# Side-chain swaps in a nanobody designed against ParE

The starting design was a 121-residue nanobody (VHH) modelled against a putative ParE plasmid stabilization protein from Gammaproteobacteria, possibly a single domain of it. All structures and binding outcomes here were computed, and none came from an assay.

Target sequence: MAAAKAKFTLSARADLAEIKCYSLEQWGPLQAKSYLHTIKQATELLAEQPRLGKARPDIKINAYSFPVKSHVIYYLAYPEYITVFAVLGESMLPKPHLETRLTN

Starting nanobody: EVQLVESGGGLVQPGGSLRLSCAASGSISDILIMAWYRQAPGKGRELVAGINFGGITSYADSVKGRFTISRDNAKNTLYLQMNSLRPEDTAVYYCAFLATDARTGLSALYWGQGTLVTVSS

In silico complex, binder last:
């Protein structure tokens, strides 16, 4: 494949849906679409070069985080893809939210 | 409007060096990632090197140890130092910034027009 893949867990897809709803209410459809597209573009870049994110061994050995505006993308890096498992607000405490997503 | 302009491409012999530059102009803000891509004839576009806003760099395996990405944040300029060039490095090189247009508040991956690098005897 010319580009590595970014995969999203059910929880991460739910996070994106919440971000979309909030952004629509706050800024309207154009801004919401742009913001979600930025997150998608970031995940595609991170899939090709996972080390552009910050290593998070405090969460899991192959976990990374990457901030995009007011949110933080959390993902696991594998040889040929990444799995995005959370997209949380920058002010949220990451560890309690993330541990439940990774133990199941 | 955000504009990216590459320069520094050209014809070079194997083993030679080139330094590419990419200058961003216009109302660019909130730069998250700056990257160099390349596209060889008949092939897909591939990410060559990236640098995030915190200065963390990453490279494709094919260029590690030979290419160095760097930036000048004061000038919104991205660089790629290419050493030990090989014929397989022949491609059109594009810069890309994942950033925000300050005038509109819209974020996108902005692309340059490309600069050709030819490595040939």
């Amino acid at each position: 494949m010319a580009a590595a893949k970014a995969k999203f867990t059910l929880s991460a897809r739910a996070d994106l849906a919440e971000i979309k709803c909030y952004s629509l209410e706050q800024w309207g459809p154009l801004q919401a679409k742009s913001y979600l597209h930025t997150i998608k573009q970031a995940t595609e870049l991170l899939a090709e070069q996972p080390r552009l994110g910050k290593a998070r061994p405090d969460i899991k050995i192959n976990a990374y985080s990457f901030p995009v505006k007011s949110h933080v993308i959390y993902y696991l890096a594998y040889p040929e893809y990444i799995t995005v498992f959370a997209v949380l607000g920058e002010s949220m405490l990451p560890k309690p939210h993330l541990e439940t997503r990774l133990t199941n | 409007e955000v504009q990216l302009v590459e320069s520094g491409g050209g014809l070079v012999q194997p083993g030679g060096s080139l330094r590419l530059s990419c200058a961003a102009s216009g109302s660019i803000s909130d730069i998250l990632i700056m990257a160099w891509y390349r596209q060889a004839p008949g092939k897909g576009r591939e990410l060559v090197a990236g640098i995030n806003f915190g200065g963390i760099t990453s490279y494709a395996d094919s260029v590690k140890g030979r290419f160095t990405i760097s930036r000048d944040n004061a000038k919104n300029t991205l660089y790629l130092q290419m050493n030990s060039l090989r014929p397989e490095d022949t491609a059109v090189y594009y810069c890309a910034f994942l950033a925000t247009d300050a005038r509109t508040g819209l974020s996108a991956l902005y692309w340059g027009q490309g600069t050709l690098v030819t490595v040939s005897s």

Residues are numbered sequentially along each chain, not by an antibody scheme.

In CDR1, binder Leu32 lay against the target's strand residues Phe66 and Val68, while Ile33 met target Leu45, Leu52 and Phe66. CDR2 ran past target Gln49, Leu52 and Pro67. CDR3 followed the helical surface from target Leu30 to Leu45 and hydrogen-bonded to target Lys69. Framework residues Tyr37 and Leu47 also touched the target.

A script chose the swaps. Each candidate was built from, and compared with, the best design so far, called the working design.

## 1. Candidate N52S, F53S

The N52S and F53S variant was predicted to gain a great deal of affinity, and it became the working design. In CDR2, Asn52 had hydrogen-bonded to the backbone of target Leu52, whereas serine rested on target Phe66. Binder position 53 gave up its contact with target Pro67. Binder Asp30 gained a salt bridge to target Lys69, and the Gly50 backbone replaced Ser58 and Tyr59 in bonding to target Gln49. Smaller side chains may have let the loop settle better, though neither swap was tested alone.

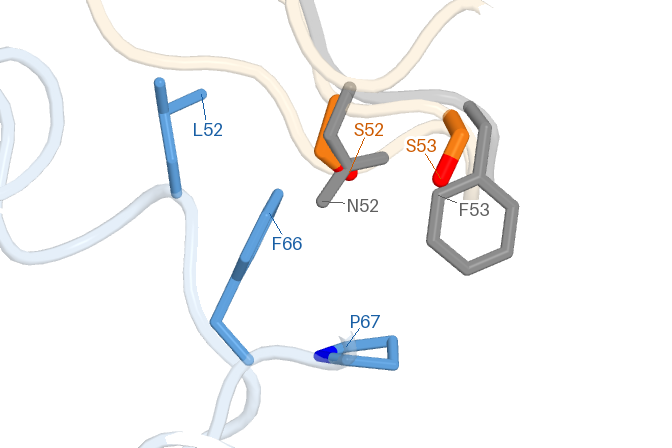
N52S and F53S beside target Leu52, Phe66 and Pro67, with old side chains gray, new ones orange and target residues blue. Only one of the repeated predictions is pictured each time, with dashes for its possible hydrogen bonds; a bond that most other predictions lack is treated as absent in the text.

## 2. Candidate I56V, S107N

With I56V and S107N, the binder gripped the target less well in the prediction, and both swaps were dropped. Val56 in CDR2 still leaned on target Leu52. Asn107 in CDR3 kept serine's contacts with target Ser34 and Thr38 and added hydrogen bonds to both and to target Lys69. These contacts did not explain the decline.

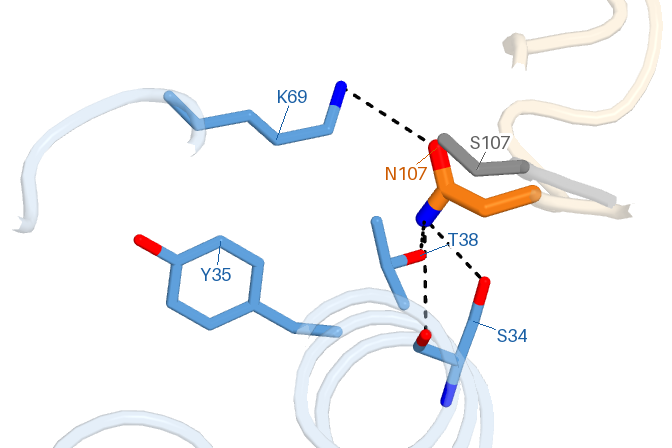
S107N with target Ser34, Tyr35, Thr38 and Lys69.

## 3. Candidate I33R, S58L

Given I33R and S58L, the variant was expected to fall far short of the working design. No reliable binding mode emerged. Binder Ile33 had nestled against target Leu45 and Phe66, a nonpolar setting that probably suited a long, charged arginine poorly. Leucine also added bulk where binder Ser58 had met target Gln49 and Leu52.

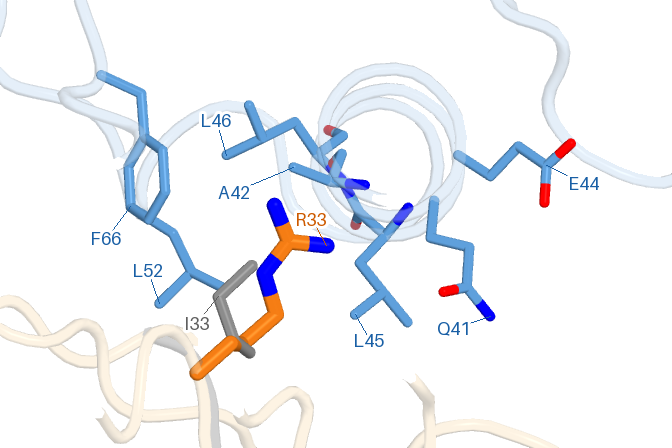
I33R, overlaid on the earlier design's pose, with target Leu45, Leu46, Leu52 and Phe66.

## 4. Candidate S52R, T100Y, T104S

All told, the S52R, T100Y and T104S variant was modelled as binding much more weakly, and it was set aside. Its placement was uncertain. Arginine may have been too large for binder Ser52's spot against target Phe66. In CDR3, the swaps altered Thr100, which had bonded to target Lys69, and Thr104, whose backbone had bonded to target Gln31.

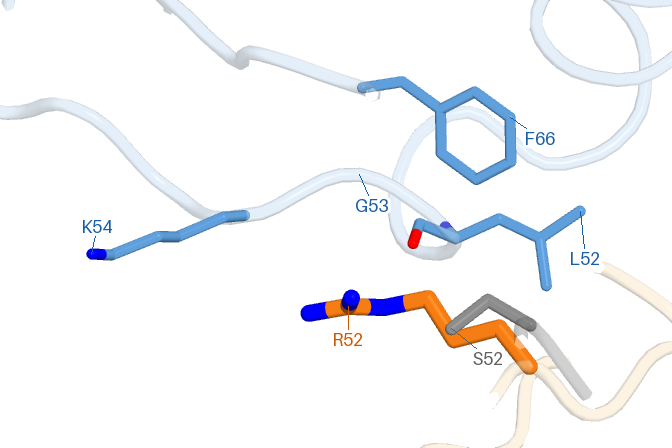
S52R with target Leu52, Gly53, Lys54 and Phe66.

## 5. Candidate I56E, L98T

The I56E and L98T variant was predicted to lose much of its affinity and was not kept. It could not be placed with confidence. Glutamate put a charge where binder Ile56 had touched target Leu52. In CDR3, the shorter, more polar threonine probably could not cover target Gln41, Ala42 and Leu45 as Leu98 had.

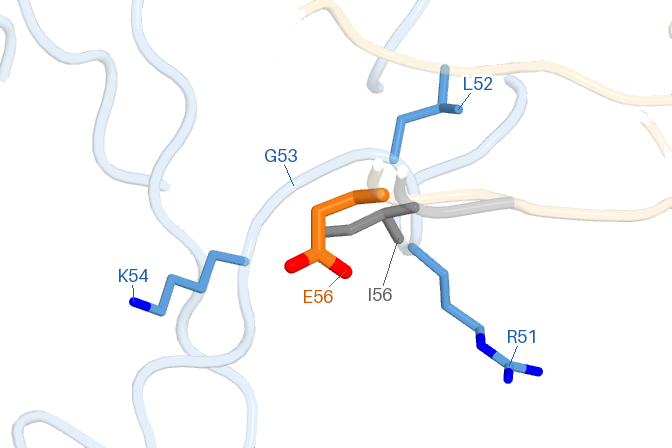
I56E with target Arg51, Leu52, Gly53 and Lys54.

## 6. Candidate G50T, S58R, T104I

With G50T, S58R and T104I, the modelled grip was far poorer, so the working design stood. No dependable complex was found. Binder Gly50 and Ser58 had both sat against target Gln49, where larger residues may have caused crowding. Arginine could also have been repelled by target Arg51. Binder Thr104 had bonded to target Gln31 through its backbone, leaving isoleucine's role unclear.

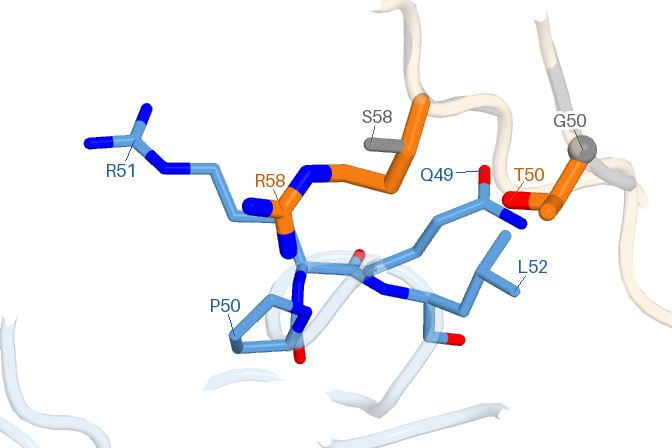
S58R and G50T, overlaid on the earlier design's pose, with target Gln49, Pro50, Arg51 and Leu52.

## 7. Candidate L98M, G105L, S107L

Given L98M, G105L and S107L, the variant was expected to bind far less well than the working design, and it was discarded. Its orientation was unresolved. Methionine changed the shape that binder position 98 offered to target Ala42 and Leu45. Leucines replaced binder Gly105, which had grazed target Gln31, and Ser107, which had met target Ser34 and Thr38. CDR3 may have become too bulky to follow the helix.

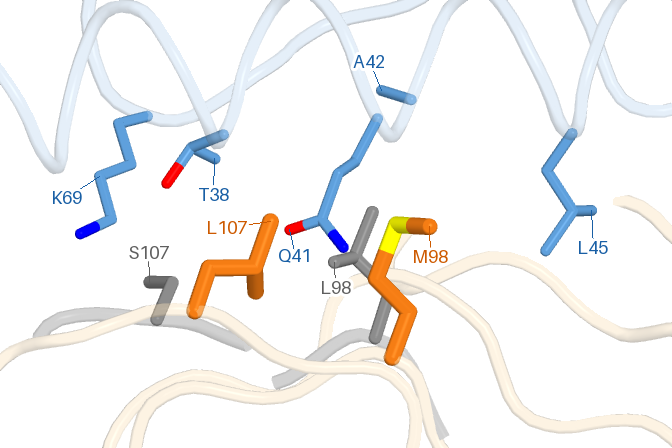
S107L and L98M with target Thr38, Gln41, Ala42, Leu45 and Lys69.

## 8. Candidate S58R, L109T

Overall, the S58R and L109T variant was computed to bind much more weakly and went no further. The model gave no trustworthy arrangement. Arginine at binder position 58 may again have crowded target Gln49 and Leu52. Binder Leu109 had only brushed target Gln41 and Leu45, but its replacement could also have disturbed CDR3.

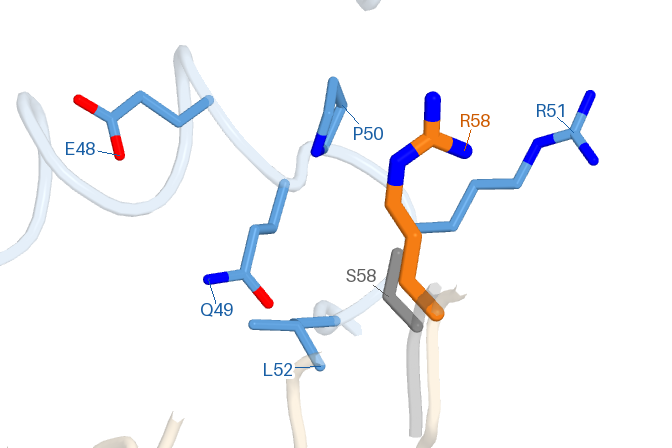
S58R with target Glu48, Gln49, Arg51 and Leu52.

## 9. Candidate S58G, A108E

The S58G and A108E variant was predicted to retain roughly the affinity of the working design, which stayed in place. Binder Gly58 made lighter contact with target Gln49 and Leu52 than serine had. Binder Ala108 had skimmed target Gln41, whereas glutamate hydrogen-bonded to target His37. The backbone bond to target Gln49 passed from binder Gly50 to Tyr59. Small gains and losses may have cancelled.

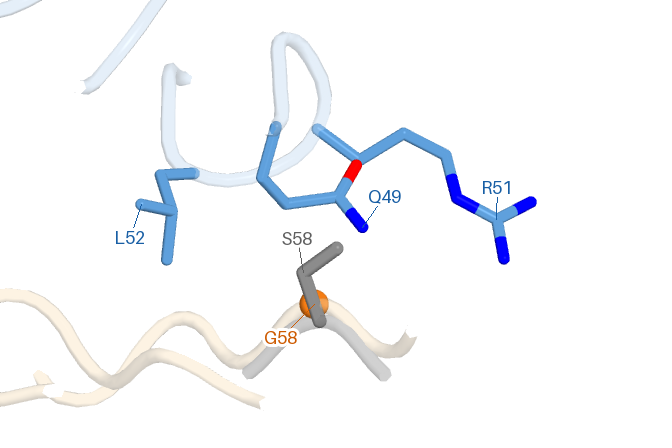
S58G with target Gln49, Arg51 and Leu52.

## 10. Candidate G54V, I56N, T104P

With G54V, I56N and T104P, the binder was predicted to grip the target better, and this became the working design. Binder Gly54 had made no lasting contact, but valine reached target Gly53 and Pro67. Binder Asn56 stayed against target Leu52, while its amide added a bond to the backbone of target Gly53, which isoleucine's side chain could not do. Binder Pro104 traded a backbone bond to target Gln31 for contact with target Leu30.

In CDR1, Leu32 gained target Phe66, and Ile33 gained target Leu46 and Leu52. This fuller nonpolar contact may have outweighed the loss of binder Thr100's bond to target Lys69 and Ser107's packing against target Thr38.

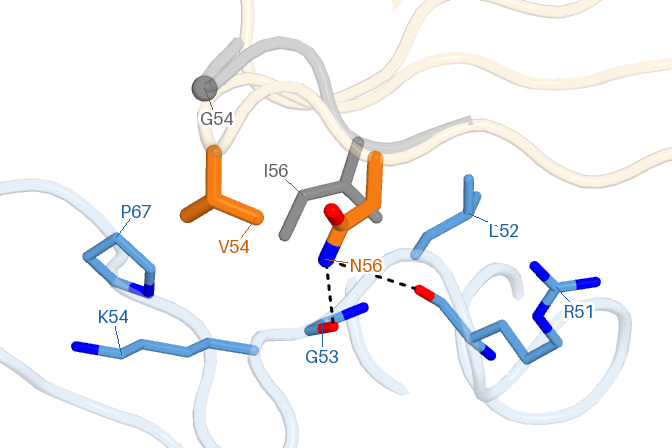
I56N and G54V with target Leu52, Gly53, Lys54 and Pro67.

## 11. Candidate S53F, N56I

Given S53F and N56I, both returns to starting residues, the variant was expected to trail the working design badly and was dropped. Binder Phe53 covered target Phe66 and Pro67, more than serine had, and CDR3 gained contacts. However, binder Ile56 and Ser52 lost the bonds to the target backbone at Gly53 and Leu52, and binder Ile33 left target Leu46. The added ring apparently could not compensate.

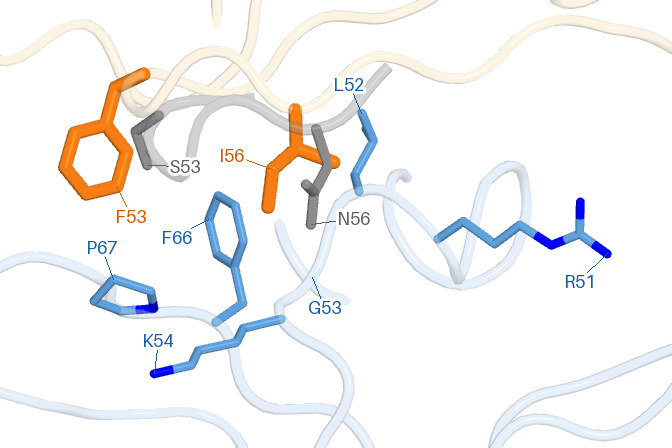
N56I and S53F with target Leu52, Gly53, Phe66 and Pro67.

## 12. Candidate N56I, P104T, A108Y

Taken together, N56I, P104T and A108Y gave much weaker predicted binding, and none was retained. Binder Ile56 touched target Leu52 and Lys54, but the CDR2 bonds to the target backbone disappeared again. Binder Thr104 exchanged target Leu30 for Gln31. Binder Ala108 had pressed against target Thr38 and backbone-bonded to Gln41, whereas tyrosine only grazed Gln41. CDR1 lost contacts too, suggesting a looser fit overall.

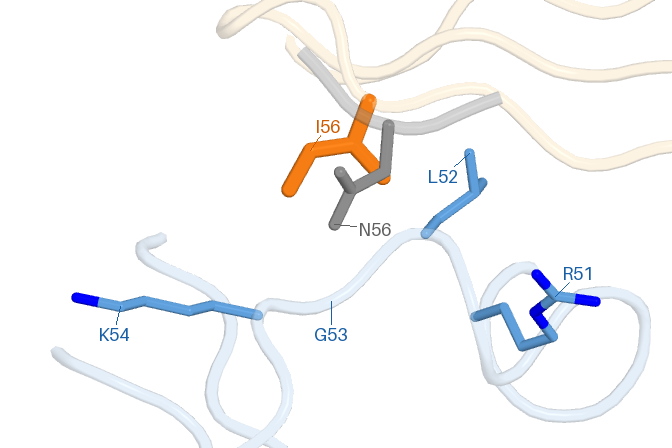
N56I with target Arg51, Leu52, Gly53 and Lys54.

## 13. Candidate N56D, S107V, L109K

The N56D, S107V and L109K variant was predicted to lose affinity heavily and was passed over. No convincing placement was found. Aspartate lacks the hydrogen-bond donor that binder Asn56 probably offered to target Gly53. Valine removed binder Ser107's hydroxyl, then bonded to target Gln41, and binder Lys109 brought charge near target Leu45. Any of these could have contributed.

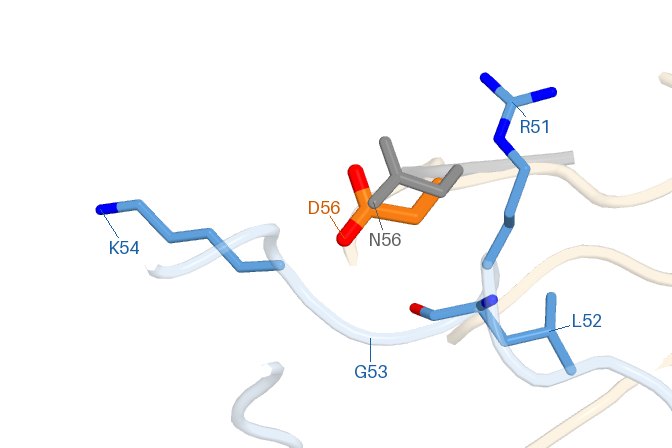
N56D with target Arg51, Leu52, Gly53 and Lys54.

## 14. Candidate I33S, Y59F

With I33S and Y59F, the computed grip was far worse, leaving the working design unchanged. The binder had no well-defined position. Binder Ile33 had spanned target Leu45, Leu46, Leu52 and Phe66, a hydrophobic patch that serine could hardly fill. Binder Tyr59 had only skimmed target Gln49, making I33S the likelier cause.

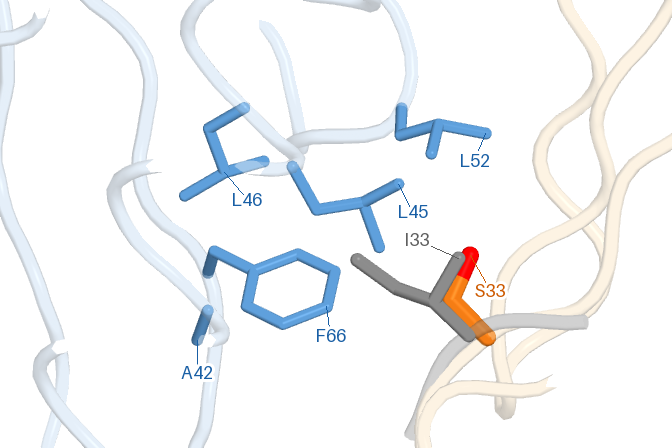
I33S with target Leu45, Leu46, Leu52 and Phe66.

## 15. Candidate S58Y, L109Y

Given S58Y and L109Y, the variant was expected to rank far below the working design and was not adopted. Binder Tyr58 still lay against target Gln49 and Leu52 but lacked serine's hydrogen bond to Gln49. Binder position 109 remained marginal. Binder Ile33 lost target Leu46 and Ser52 lost target Phe66, so the rings may have pushed the surfaces apart.

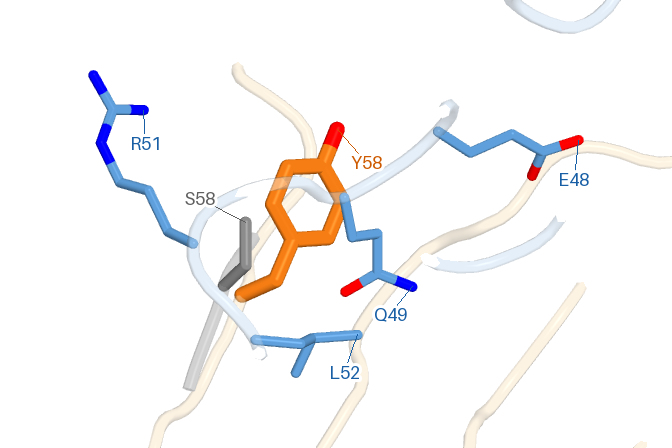
S58Y with target Glu48, Gln49, Arg51 and Leu52.

## 16. Candidate A99L, L109A

On balance, the A99L and L109A variant bound much more weakly in the model and was discarded. Binder position 99 still just reached target Thr38, while position 109 lost its faint contact with target Leu45. Binder Ala102 gained a backbone bond to target Ser34, and Ile33 left target Leu46. These modest changes did not account for so large a drop.

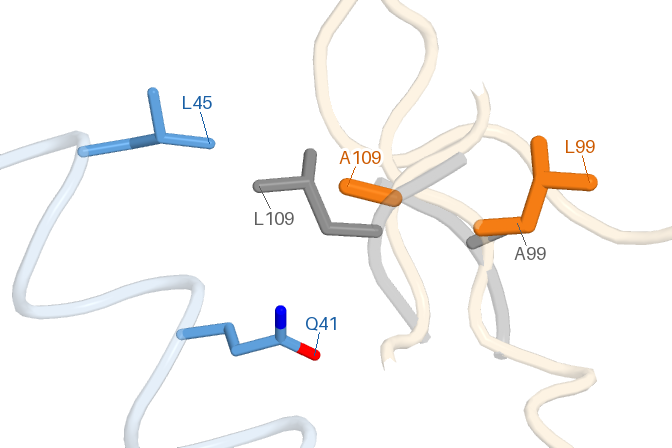
L109A and A99L with target Gln41 and Leu45.

## 17. Candidate V54I, N56I

The V54I and N56I variant was predicted to lose affinity, so the working design was kept. Binder Ile54 preserved valine's contacts and added target Lys54. Binder Ile56 stayed on target Leu52 without the bond to target Gly53, and binder Ser107 no longer bonded to target Gln41. Extra packing seemingly did not replace these hydrogen bonds.

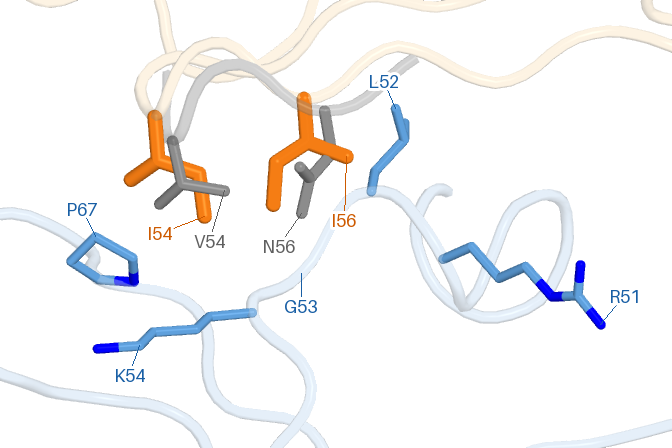
V54I and N56I with target Leu52, Gly53, Lys54 and Pro67.

## 18. Candidate L32I, V54E

With L32I and V54E, the binder was modelled as holding the target less well, and neither swap was kept. Binder Ile32 matched leucine's contacts with target Phe66 and Val68. Binder Glu54 retained target Pro67 but lost target Gly53. Despite some new contacts elsewhere, binder Ser52 came away from target Leu52 and Ile33 from target Leu46. Glutamate may have suited this largely nonpolar spot less well than valine.

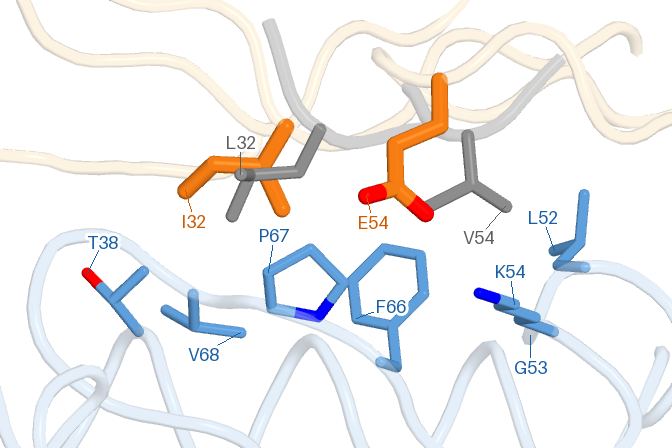
L32I and V54E with target Gly53, Phe66, Pro67 and Val68.

## 19. Candidate S52K, L98I, L109F

Given S52K, L98I and L109F, the variant was expected to fall far short of the working design and was dropped. No reliable complex emerged. Lysine probably could not fit where binder Ser52 had met target Leu52 and Phe66. Binder Ile98 shifted a branch point beside target Ala42 and Leu45, and Phe109 added bulk nearby, so the cause remained ambiguous.

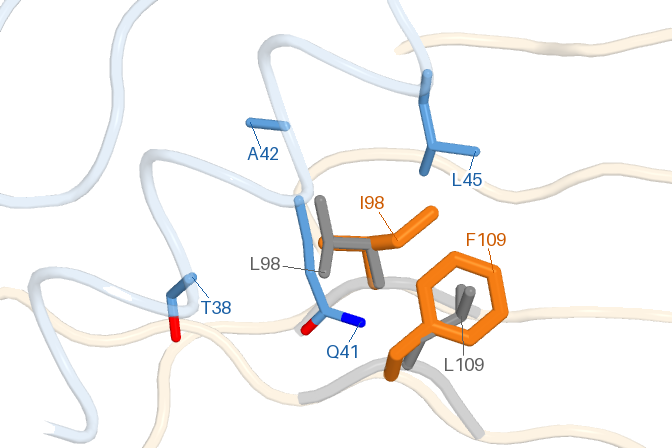
L98I and L109F, overlaid on the earlier design's pose, with target Thr38, Gln41, Ala42 and Leu45.

## The final design

Candidate 10 was the best overall, carrying N52S, F53S, G54V, I56N and T104P. It was predicted to bind far better than the starting design, with a confidently modelled interface.

Final nanobody: EVQLVESGGGLVQPGGSLRLSCAASGSISDILIMAWYRQAPGKGRELVAGISSVGNTSYADSVKGRFTISRDNAKNTLYLQMNSLRPEDTAVYYCAFLATDARPGLSALYWGQGTLVTVSS

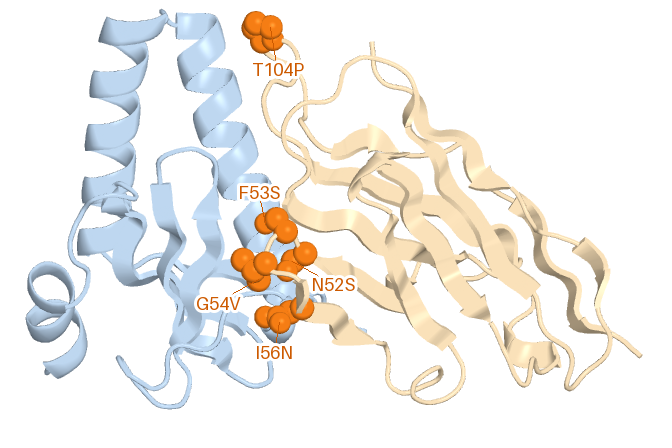
The final complex, with the target pale blue, the binder pale orange and side chains that differ from the start as orange spheres.

## What the predictions favored for this target

Because swaps always came in groups, these preferences were inferred. The predictions favored aliphatic side chains over the target's hydrophobic surface: binder Ile33 on target Leu45, Leu46, Leu52 and Phe66, Leu32 on target Phe66 and Val68, and Leu98 on target Ala42 and Leu45.

In CDR2, they favored compact, uncharged residues. Binder Ser52 and Asn56 bonded to the target backbone at Leu52 and Gly53, Val54 covered target Pro67, and positions 53 and 58 did best when small. In CDR3, Pro104 met target Leu30, small Ser107 and Ala108 bonded to target Gln41, and Asp101 paired with target Lys69.

The predictions disfavored candidates with long basic side chains at binder positions 33, 52 or 58, acids at 54 or 56, or bulk at 58. Every candidate that replaced Ile33, Leu98, Asn56 or the lightly touching Leu109 also fared worse. Additional contacts alone did not ensure better predicted binding, especially when the CDR2 bonds to the target backbone were lost.